Designing a minibinder against a bacterial TIGR02453 family protein

How does a small helical protein hold on to a surface made largely of charged loops? This site on a bacterial TIGR02453 family protein mixes lysines, arginines and acids with exposed aromatic rings. Charged groups are comfortable in water, so a binder that covers them generally has to supply new partners while also fitting the greasy patches in between. All structures and outcomes here are computed, with no assay behind them.

The target sequence is: MSYFTKDFVQFFKELAANNNRDWFQDNKKRYEESVKKSFAVFVGDLIKEINKDDKTINPLVKDCVFRINRDVRFSKDKSPYKLHTSAVITRGGKKDKTTPGLYLQMGPEDVRIYGGIHMPDKDELMSIREYIVTNGKEFEKILNNKAFKGTYGELQGEKNKRLPNKDLETAAEKQPYIYNKDFYYFTKLKPAAIANKDLMETIMGAWKDGKPMKEFLTKAIGK

The 89-residue starting binder is: SNADDAAVVRKAMRMLEEQDVNDWQMWSIARRSVRLLQRHAVPLPLTLPPGADEEDIEQFSDDEDNIDYDLINSAPLYEALSQLLEQLQ

A model of the two together, with the target as the first chain:
């Protein structure tokens, strides 16, 4: 059984052409039924599937799903609503901790699946770098694993130009990812995937392909 | 160091200007920003963002230990970061 109807994508296409408060309010019932409720059901089941695989991840759906409203204060585009729905499935969801998990974004352009760590704090960043230094062979094995590389390619993130000590700079000669300030990865599916009955299996496949890196990074921050 | 923190504040301010970030990345920016402000004892500007509905109001918390980083208004956050940047320089 499919979680989403064609009206999921159609709603966002119409919103893109009519992105204002009056149109949204006139179509809010469609948003509630075809987007918000359907996505909440999907995220609830996705949490259950992830929890079978990692018992530490069991957040509430409401703590995972992001708002439809855009924060447009500094944007040239003043459209008030996002053209996608999204959720972050971690131990704490949106509330407290940023332990690695899964970020899912769904909209008319694609389905996006992210993992890893974005903007770790200073202590977390140092812990990740030191963990890579002491566990470099495991890290390279994960990076070169065919499932991970096939699904996600290379790790992403901004890099420092310099490192805080000589030991890190020496290790970075062999492992340039030690320069990274962020350690994330992602993959995209075509929007046709949204209506497919195997959407859950497809997303869980991406989760499993990223799991060794997720576990590595979780250990790296001492969690 | 203050120089390291200033660099993170500048990154956060740049990213709050919507430079190729998704919701998870924006949430990370908000989280990191709040933690920096707390570390430097800058008051936290926890206010509802524009467009908040009844569900958002119900979930909103000014409890620093139970912050929903998706519910942080970016404008006062940006102003607080700007104050911190001046303090760090």
């Amino acid at each position: 059984m499919s979680y989403f109807t064609k009206d999921f994508v159609q709603f966002f296409k119409e919103l893109a052409a009519n992105n204002n408060r009056d149109w949204f309010q006139d179509n809010k019932k469609r948003y509630e039924e075809s987007v918000k409720k359907s996505f909440a059901v999907f995220v609830g089941d996705l949490i259950k599937e992830i929890n079978k695989d990692d018992k530490t991840i069991n957040p509430l759906v409401k703590d995972c799903v992001f708002r439809i409203n855009r924060d447009v204060r500094f944007s040239k585009d003043k459209s008030p609503y996002k053209l996608h729905t999204s959720a972050v499935i971690t131990r704490g969801g949106k509330k407290d901790k940023t332990t690695p998990g899964l970020y899912l974004q769904m909209g008319p352009e694609d389905v996006r699946i992210y993992g890893g760590i974005h903007m770790p704090d200073k202590d977390e960043l140092m812990s990740i770098r030191e963990y890579i230094v002491t566990n470099g062979k495991e890290f390279e094995k994960i990076l070169n694993n065919k499932a991970f590389k096939g699904t996600y390619g290379e790790l992403q993130g901004e890099k420092n130009k310099r490192l805080p000590n000589k030991d890190l700079e020496t290790a970075a000669e062999k492992q340039p990812y030690i320069y990274n300030k962020d350690f994330y990865y992602f993959t995209k599916l075509k929007p046709a995937a949204i209506a497919n009955k195997d959407l859950m299996e497809t997303i869980m496949g991406a989760w499993k392909d990223g799991k060794p890196m997720k576990e590595f990074l979780t250990k790296a921050i001492g969690k | 160091s203050n120089a390291d923190d200033a660099a993170v504040v500048r990154k956060a301010m740049r990213m709050l200007e919507e430079q190729d970030v998704n919701d998870w990345q924006m949430w990370s920016i908000a989280r990191r920003s709040v933690r920096l402000l707390q570390r430097h004892a800058v008051p936290l500007p926890l206010t509802l963002p524009p467009g908040a509905d009844e569900e958002d109001i119900e979930q909103f918390s000014d409890d620093e230990d139970n912050i929903d980083y998706d519910l942080i208004n970016s404008a006062p956050l940006y102003e607080a970061l700007s104050q911190l940047l001046e303090q760090l320089q």

Each round mutates the running best, initially this starting binder. Target residues are marked as such, and all others belong to the binder.

Round 1 combines L16R and D70A. L16, in helix 1, only grazes target F74. The loop residue D70 lies against target F66, hydrogen bonds to target R67 and forms a salt bridge with target K94. What is this pair likely to do to binding?

Prediction: likely diminish it, so the start remains the running best. R16 gains a salt bridge to target D71, but A70 keeps none of the aspartate's contacts. That loss is a plausible cause, although the two mutations are not separated here.

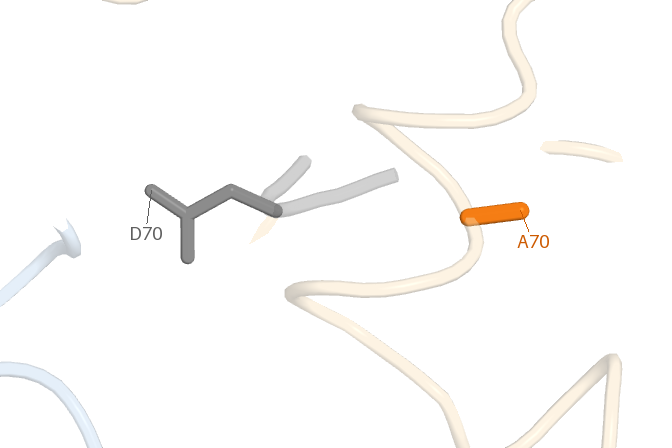
D70A, with the old binder laid onto the new pose; close-ups show the old side chain in gray, the new one in orange and any target residues in blue. Throughout, dashed lines are the polar contacts of just the one model drawn; some don't hold up in repeat predictions, and the text doesn't count them.

Round 2 makes R14M in helix 1 and R39E in helix 2. R14 forms a salt bridge with target E158, while R39 has no lasting target contact. If these were the only differences from the running best, would binding remain the same?

Prediction: no, it would increase, and both mutations are carried forward. Neither new side chain settles on the target, but salt bridges appear from D5 to target K122 and from D56 to target R67. A less positive binder may suit this lysine- and arginine-rich site, though neither mutation can take the credit alone.

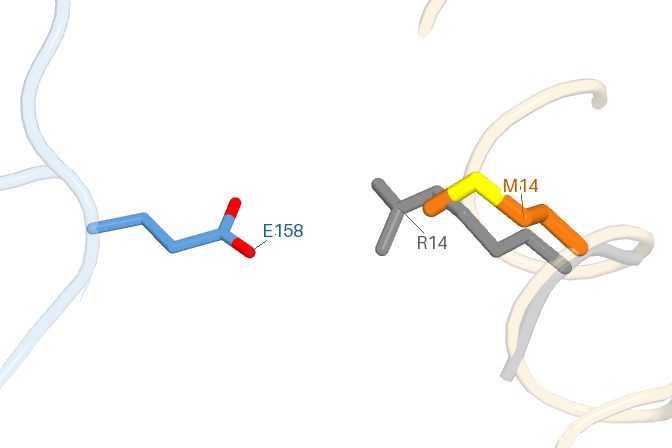
R14M, shown with target E158.

Round 3 returns to D70, the loop aspartate that engages target F66, R67 and K94. Suppose someone swapped in D70Y. Would that be an upgrade for binding?

Prediction: no, a downgrade, and D70 stays. The tyrosine finds no steady partner. Like alanine, it cannot pair with the charge of target K94, which suggests that this position depends on a compact acid.

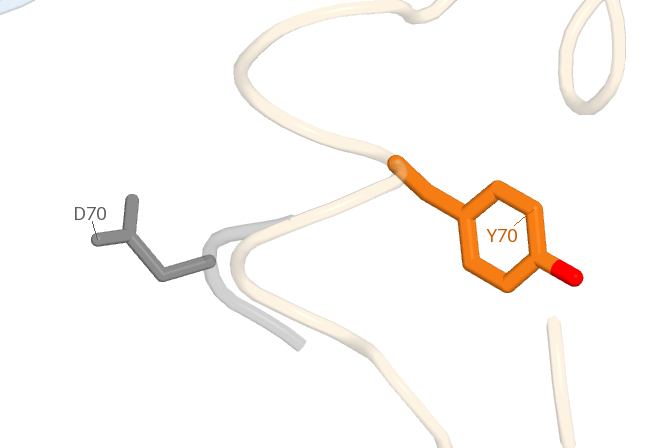
D70Y, with the old binder laid onto the new pose.

Round 4 places D23N and R32A in helix 2. D23 nestles against target F66 and Y103, forms a salt bridge with target K82 and hydrogen bonds to target H84 and S86. R32 rests on target M119 and D121. How is binding likely to respond?

Prediction: it likely falls sharply, and the pair is dropped. The variant cannot be placed reliably on the target, so its contacts are unknown. Asparagine removes the charge and turns a hydrogen bond acceptor into a donor, which could disrupt the network around D23, but losing the arginine may matter too.

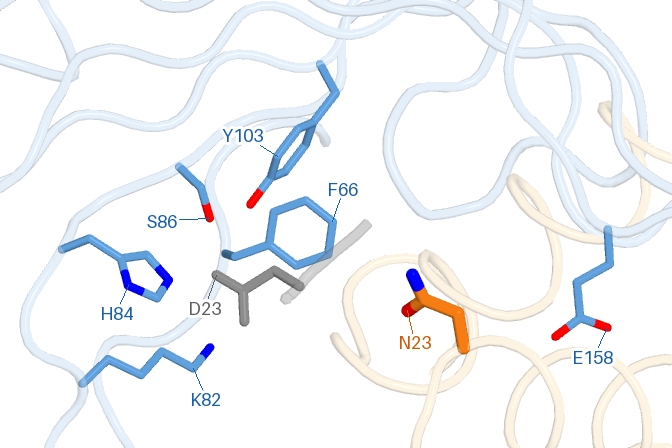
D23N, laid onto the earlier design's pose, among target F66, K82, H84, S86 and Y103.

Round 5 tries D5Q in helix 1, where D5 forms a salt bridge with target K122. With this as the only difference, would binding remain the same?

Prediction: yes, about the same, so the running best is unchanged. Q5 makes no regular contact with the target. A salt bridge so near the end of the chain may be too exposed to water to contribute much.

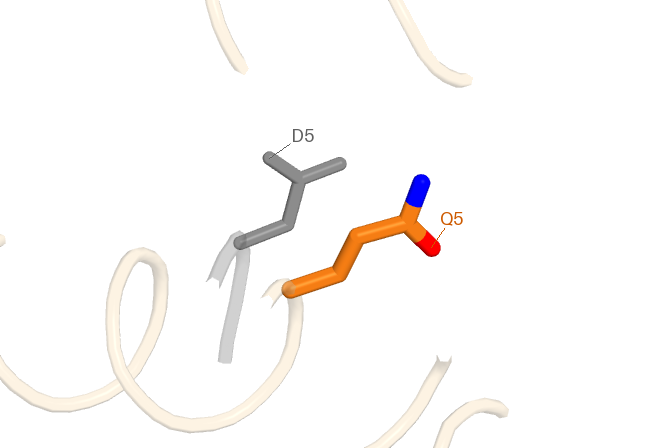
D5Q, with the old binder superimposed on the new pose.

Round 6 concerns E64, a loop residue that just brushes target K97. Would swapping in E64I be an upgrade for binding?

Prediction: yes, an upgrade, and E64I joins the running best. I64 has no stable target contact, although Q19 gains a hydrogen bond to target R70 elsewhere. The contacts at position 64 do not explain the gain.

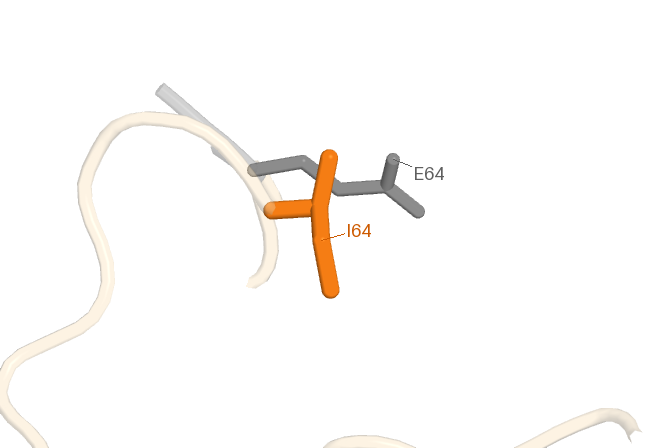
The binder's E64I mutation in close-up.

Round 7 introduces L71A in the loop, where L71 leans on target R67. What is this likely to do to binding?

Prediction: likely diminish it, so L71 is retained. A71 loses touch with the target. An arginine has a hydrocarbon stretch beneath its charged tip, and alanine is probably too short to cover it.

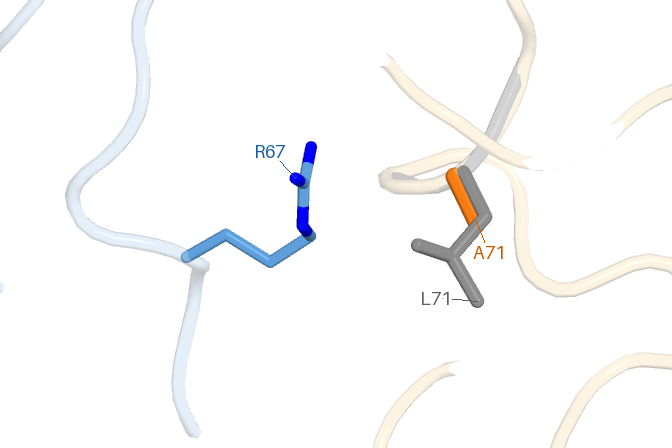
L71A, shown with target R67.

Round 8 makes S74Y in helix 4. S74 hydrogen bonds to target D71 through both backbone and side chain, and sits against target D71 and F74. If nothing else differed from the running best, would binding stay the same?

Prediction: no, it would increase, and S74Y is kept. Y74 gives up the side-chain hydrogen bond but preserves the backbone bond and the packing with target D71. Elsewhere, Q19 switches its hydrogen bonding to the backbone of target D71, and R31 bonds to target T98. The benefit may come from these adjustments, since the ring gains no new partner.

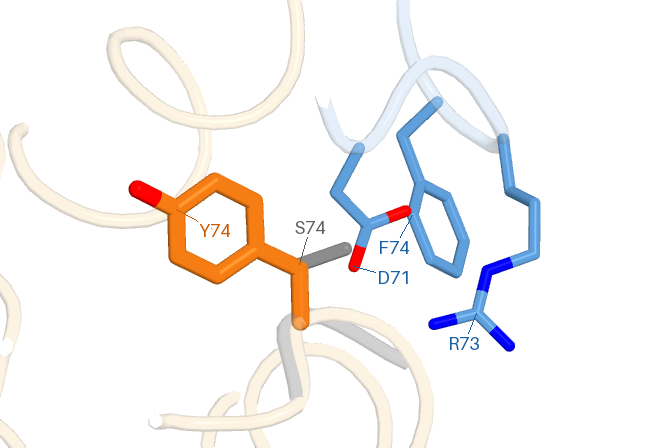
S74Y, shown with target D71, R73 and F74.

Round 9 turns to D56 in helix 3, which lies against target R67 and forms a salt bridge with it. Suppose someone swapped in D56Y. Would binding get an upgrade?

Prediction: no, a downgrade, and D56 stays. Y56 still touches target R67, but the salt bridge is gone. Packing alone apparently cannot replace the opposite charge here.

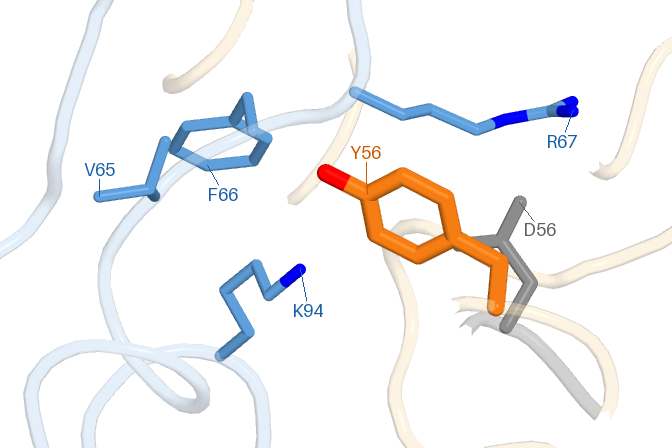
D56Y, shown with target V65, F66, R67 and K94.

Round 10 pairs N22D with E55D. The loop residue N22 touches target Y103 and hydrogen bonds to target Y114, while E55 in helix 3 forms a salt bridge with target K36. What are these mutations likely to do to binding?

Prediction: likely nothing much, and neither is adopted. Both aspartates reproduce the contacts of the residues they replace, which probably explains why they are tolerated.

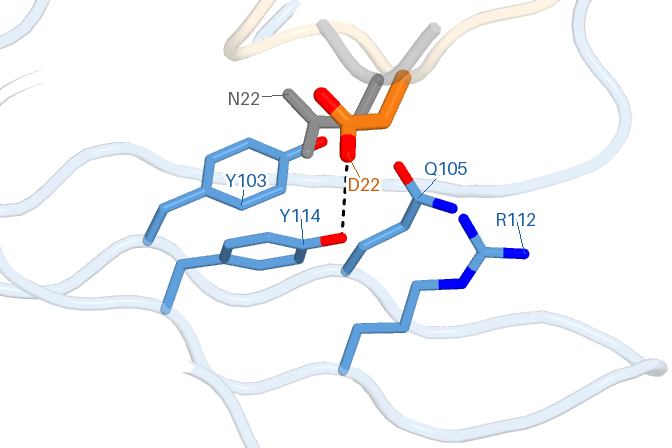
N22D, shown with target Y103, Q105, R112 and Y114.

Round 11 combines R31D and Y78D. R31, in helix 2, hydrogen bonds to target T98 and to the backbone of target K97 and M119. Y78, in helix 4, rests against target F74. With only these differences, would binding remain the same?

Prediction: no, it would decrease greatly, and both are discarded. D31 forms a salt bridge with target K97 but loses the arginine's hydrogen bonds. D78 still meets target F74, now offering a charge where there was an aromatic ring. Either change, or both, could account for the drop.

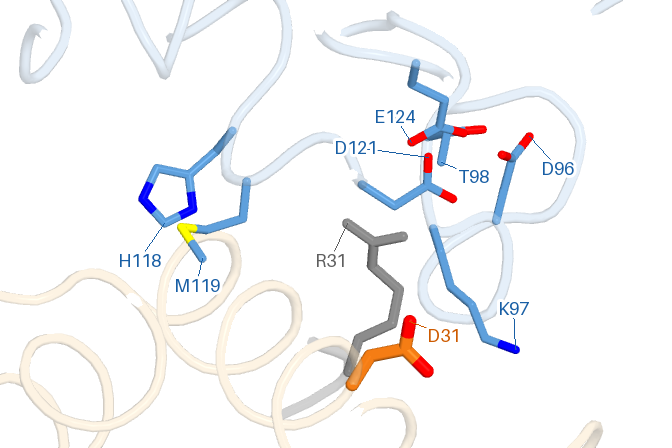
R31D, shown with target residues including K97, T98, M119 and E124.

Round 12 makes K11A in helix 1 and Q59D in helix 3. K11 forms a salt bridge with target E158, and Q59 hydrogen bonds to target D63. Would swapping in both be an upgrade for binding?

Prediction: no, a downgrade, so the running best stands. A11 holds no target contact, and D59 trades its hydrogen bond for a salt bridge with target K62. The new pairing seems not to repay what is lost, though the cost cannot be assigned to one mutation.

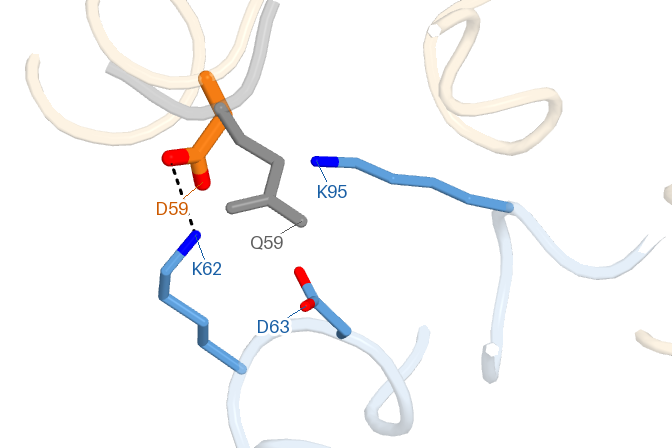
Q59D, shown with target K62, D63 and K95.

Round 13 tries A75G in helix 4, where A75 sits against target F74. What effect on binding is likely?

Prediction: likely little or none, and A75 remains. Glycine only skims target D71, R73 and F74, so the alanine's methyl group appears to add little.

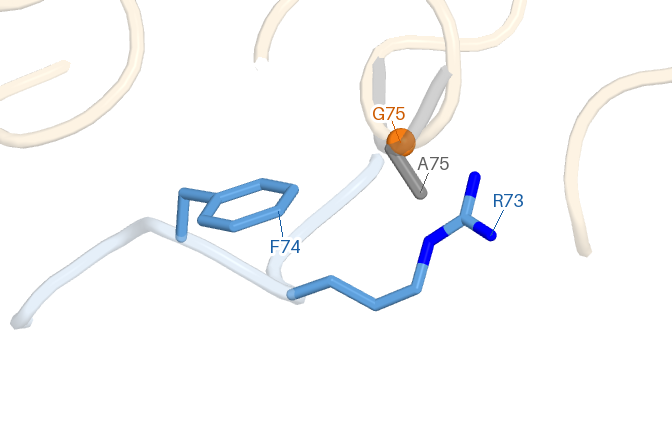
A75G, shown with target R73 and F74.

Round 14 brings in R32W and D70F. R32 lies on target M119 and D121, while D70 touches target F66, bonds to the backbone of target R67 and pairs with target K94. If these were the only changes, would binding hold steady?

Prediction: no, it would fall a long way, and neither is kept. W32 covers target M119, P120 and D121, whereas F70 has no lasting contact. Losing the aspartate is a likely contributor, given round 3. The tryptophan may add to the cost, as neighboring R31 loses hydrogen bonds to target K97 and T98.

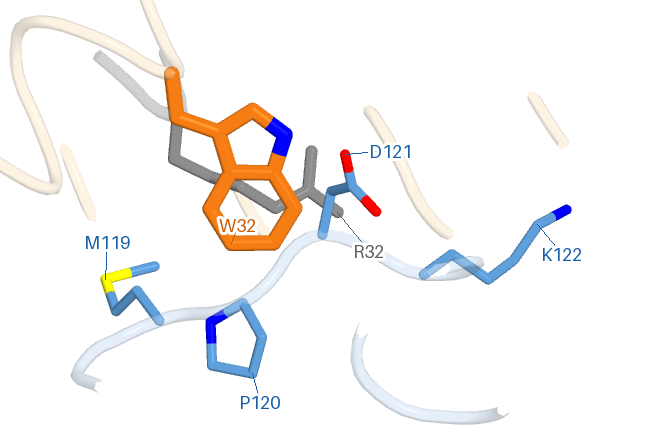
R32W, shown with target M119, P120, D121 and K122.

Round 15 looks at W27 in helix 2, which spreads over target F66, K94 and D96 and hydrogen bonds to the backbone of target K94. Suppose someone swapped in W27R. Would that be an upgrade for binding?

Prediction: no, more of a wash, so W27 stays. R27 still contacts target F66 and K94 and makes the same backbone hydrogen bond. A large side chain with a flat hydrogen bond donor seems to be enough.

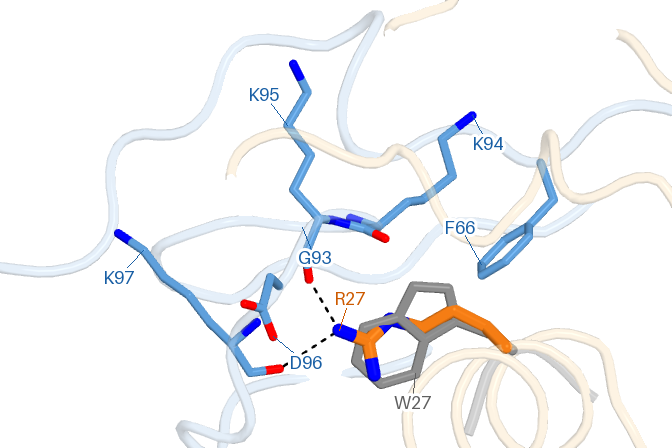
W27R, shown with target F66 and the target loop from G93 to K97.

Round 16 pairs R35E in helix 2 with L71F in the loop. R35 sits near the like charge of target K97, and L71 leans on target R67. What is the pair likely to do to binding?

Prediction: likely nothing of note, and it is not carried forward. E35 ends up near target D121, exchanging one like-charge neighbor for another, and F71 maintains the packing with target R67. This fits a need for bulk at position 71, although opposing effects could also be cancelling.

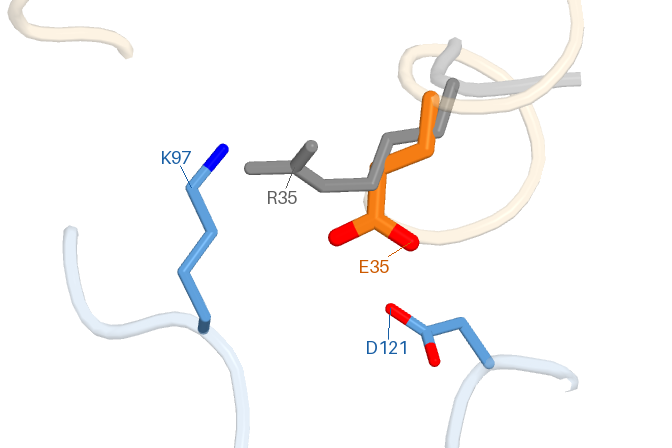
R35E, shown with target K97 and D121.

The overall best is the design from round 8, which carries R14M, R39E, E64I and S74Y. It is predicted to bind far better than the start, with a confidently modelled interface.

Its sequence is: SNADDAAVVRKAMMMLEEQDVNDWQMWSIARRSVRLLQEHAVPLPLTLPPGADEEDIEQFSDDIDNIDYDLINYAPLYEALSQLLEQLQ

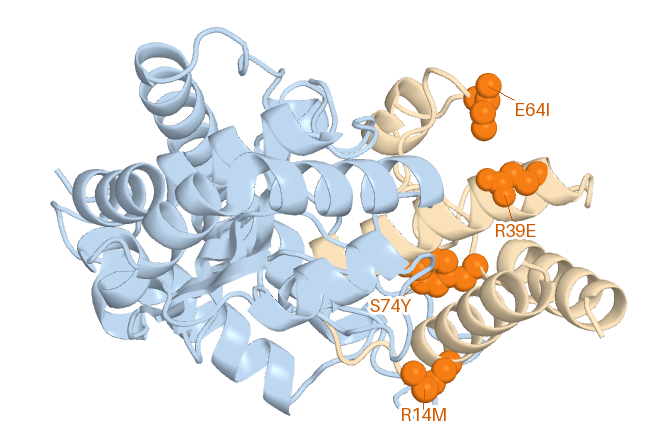
The whole final complex, with the target in pale blue, the binder in pale orange and the side chains that differ from the start as orange spheres.

Against this target, the predictions favor short acids placed at particular basic residues: D70 at target K94 and D56 at target R67. D23 at target K82 probably belongs with them, though it is only changed as part of a pair. They also favor a bulky nonpolar side chain at binder position 71, tyrosine over serine at 74 and, away from direct contact, I64 and the M14 and E39 combination.

Helix 2 supplies much of the modelled interface. W24, never varied here, lies among target Y103, Y114, H118 and Y184, and position 27 accepts tryptophan or arginine. Paired mutations suggest, less firmly, keeping the arginines at 31 and 32, the aromatic ring at 78, and K11 and Q59. Binder positions 5, 22, 35, 55 and 75 appear to tolerate the changes tried. The predictions argue against trading the acids at 56 and 70 for aromatic rings, trimming position 71 to alanine, or counting on a new salt bridge to make up for lost hydrogen bonds and packing.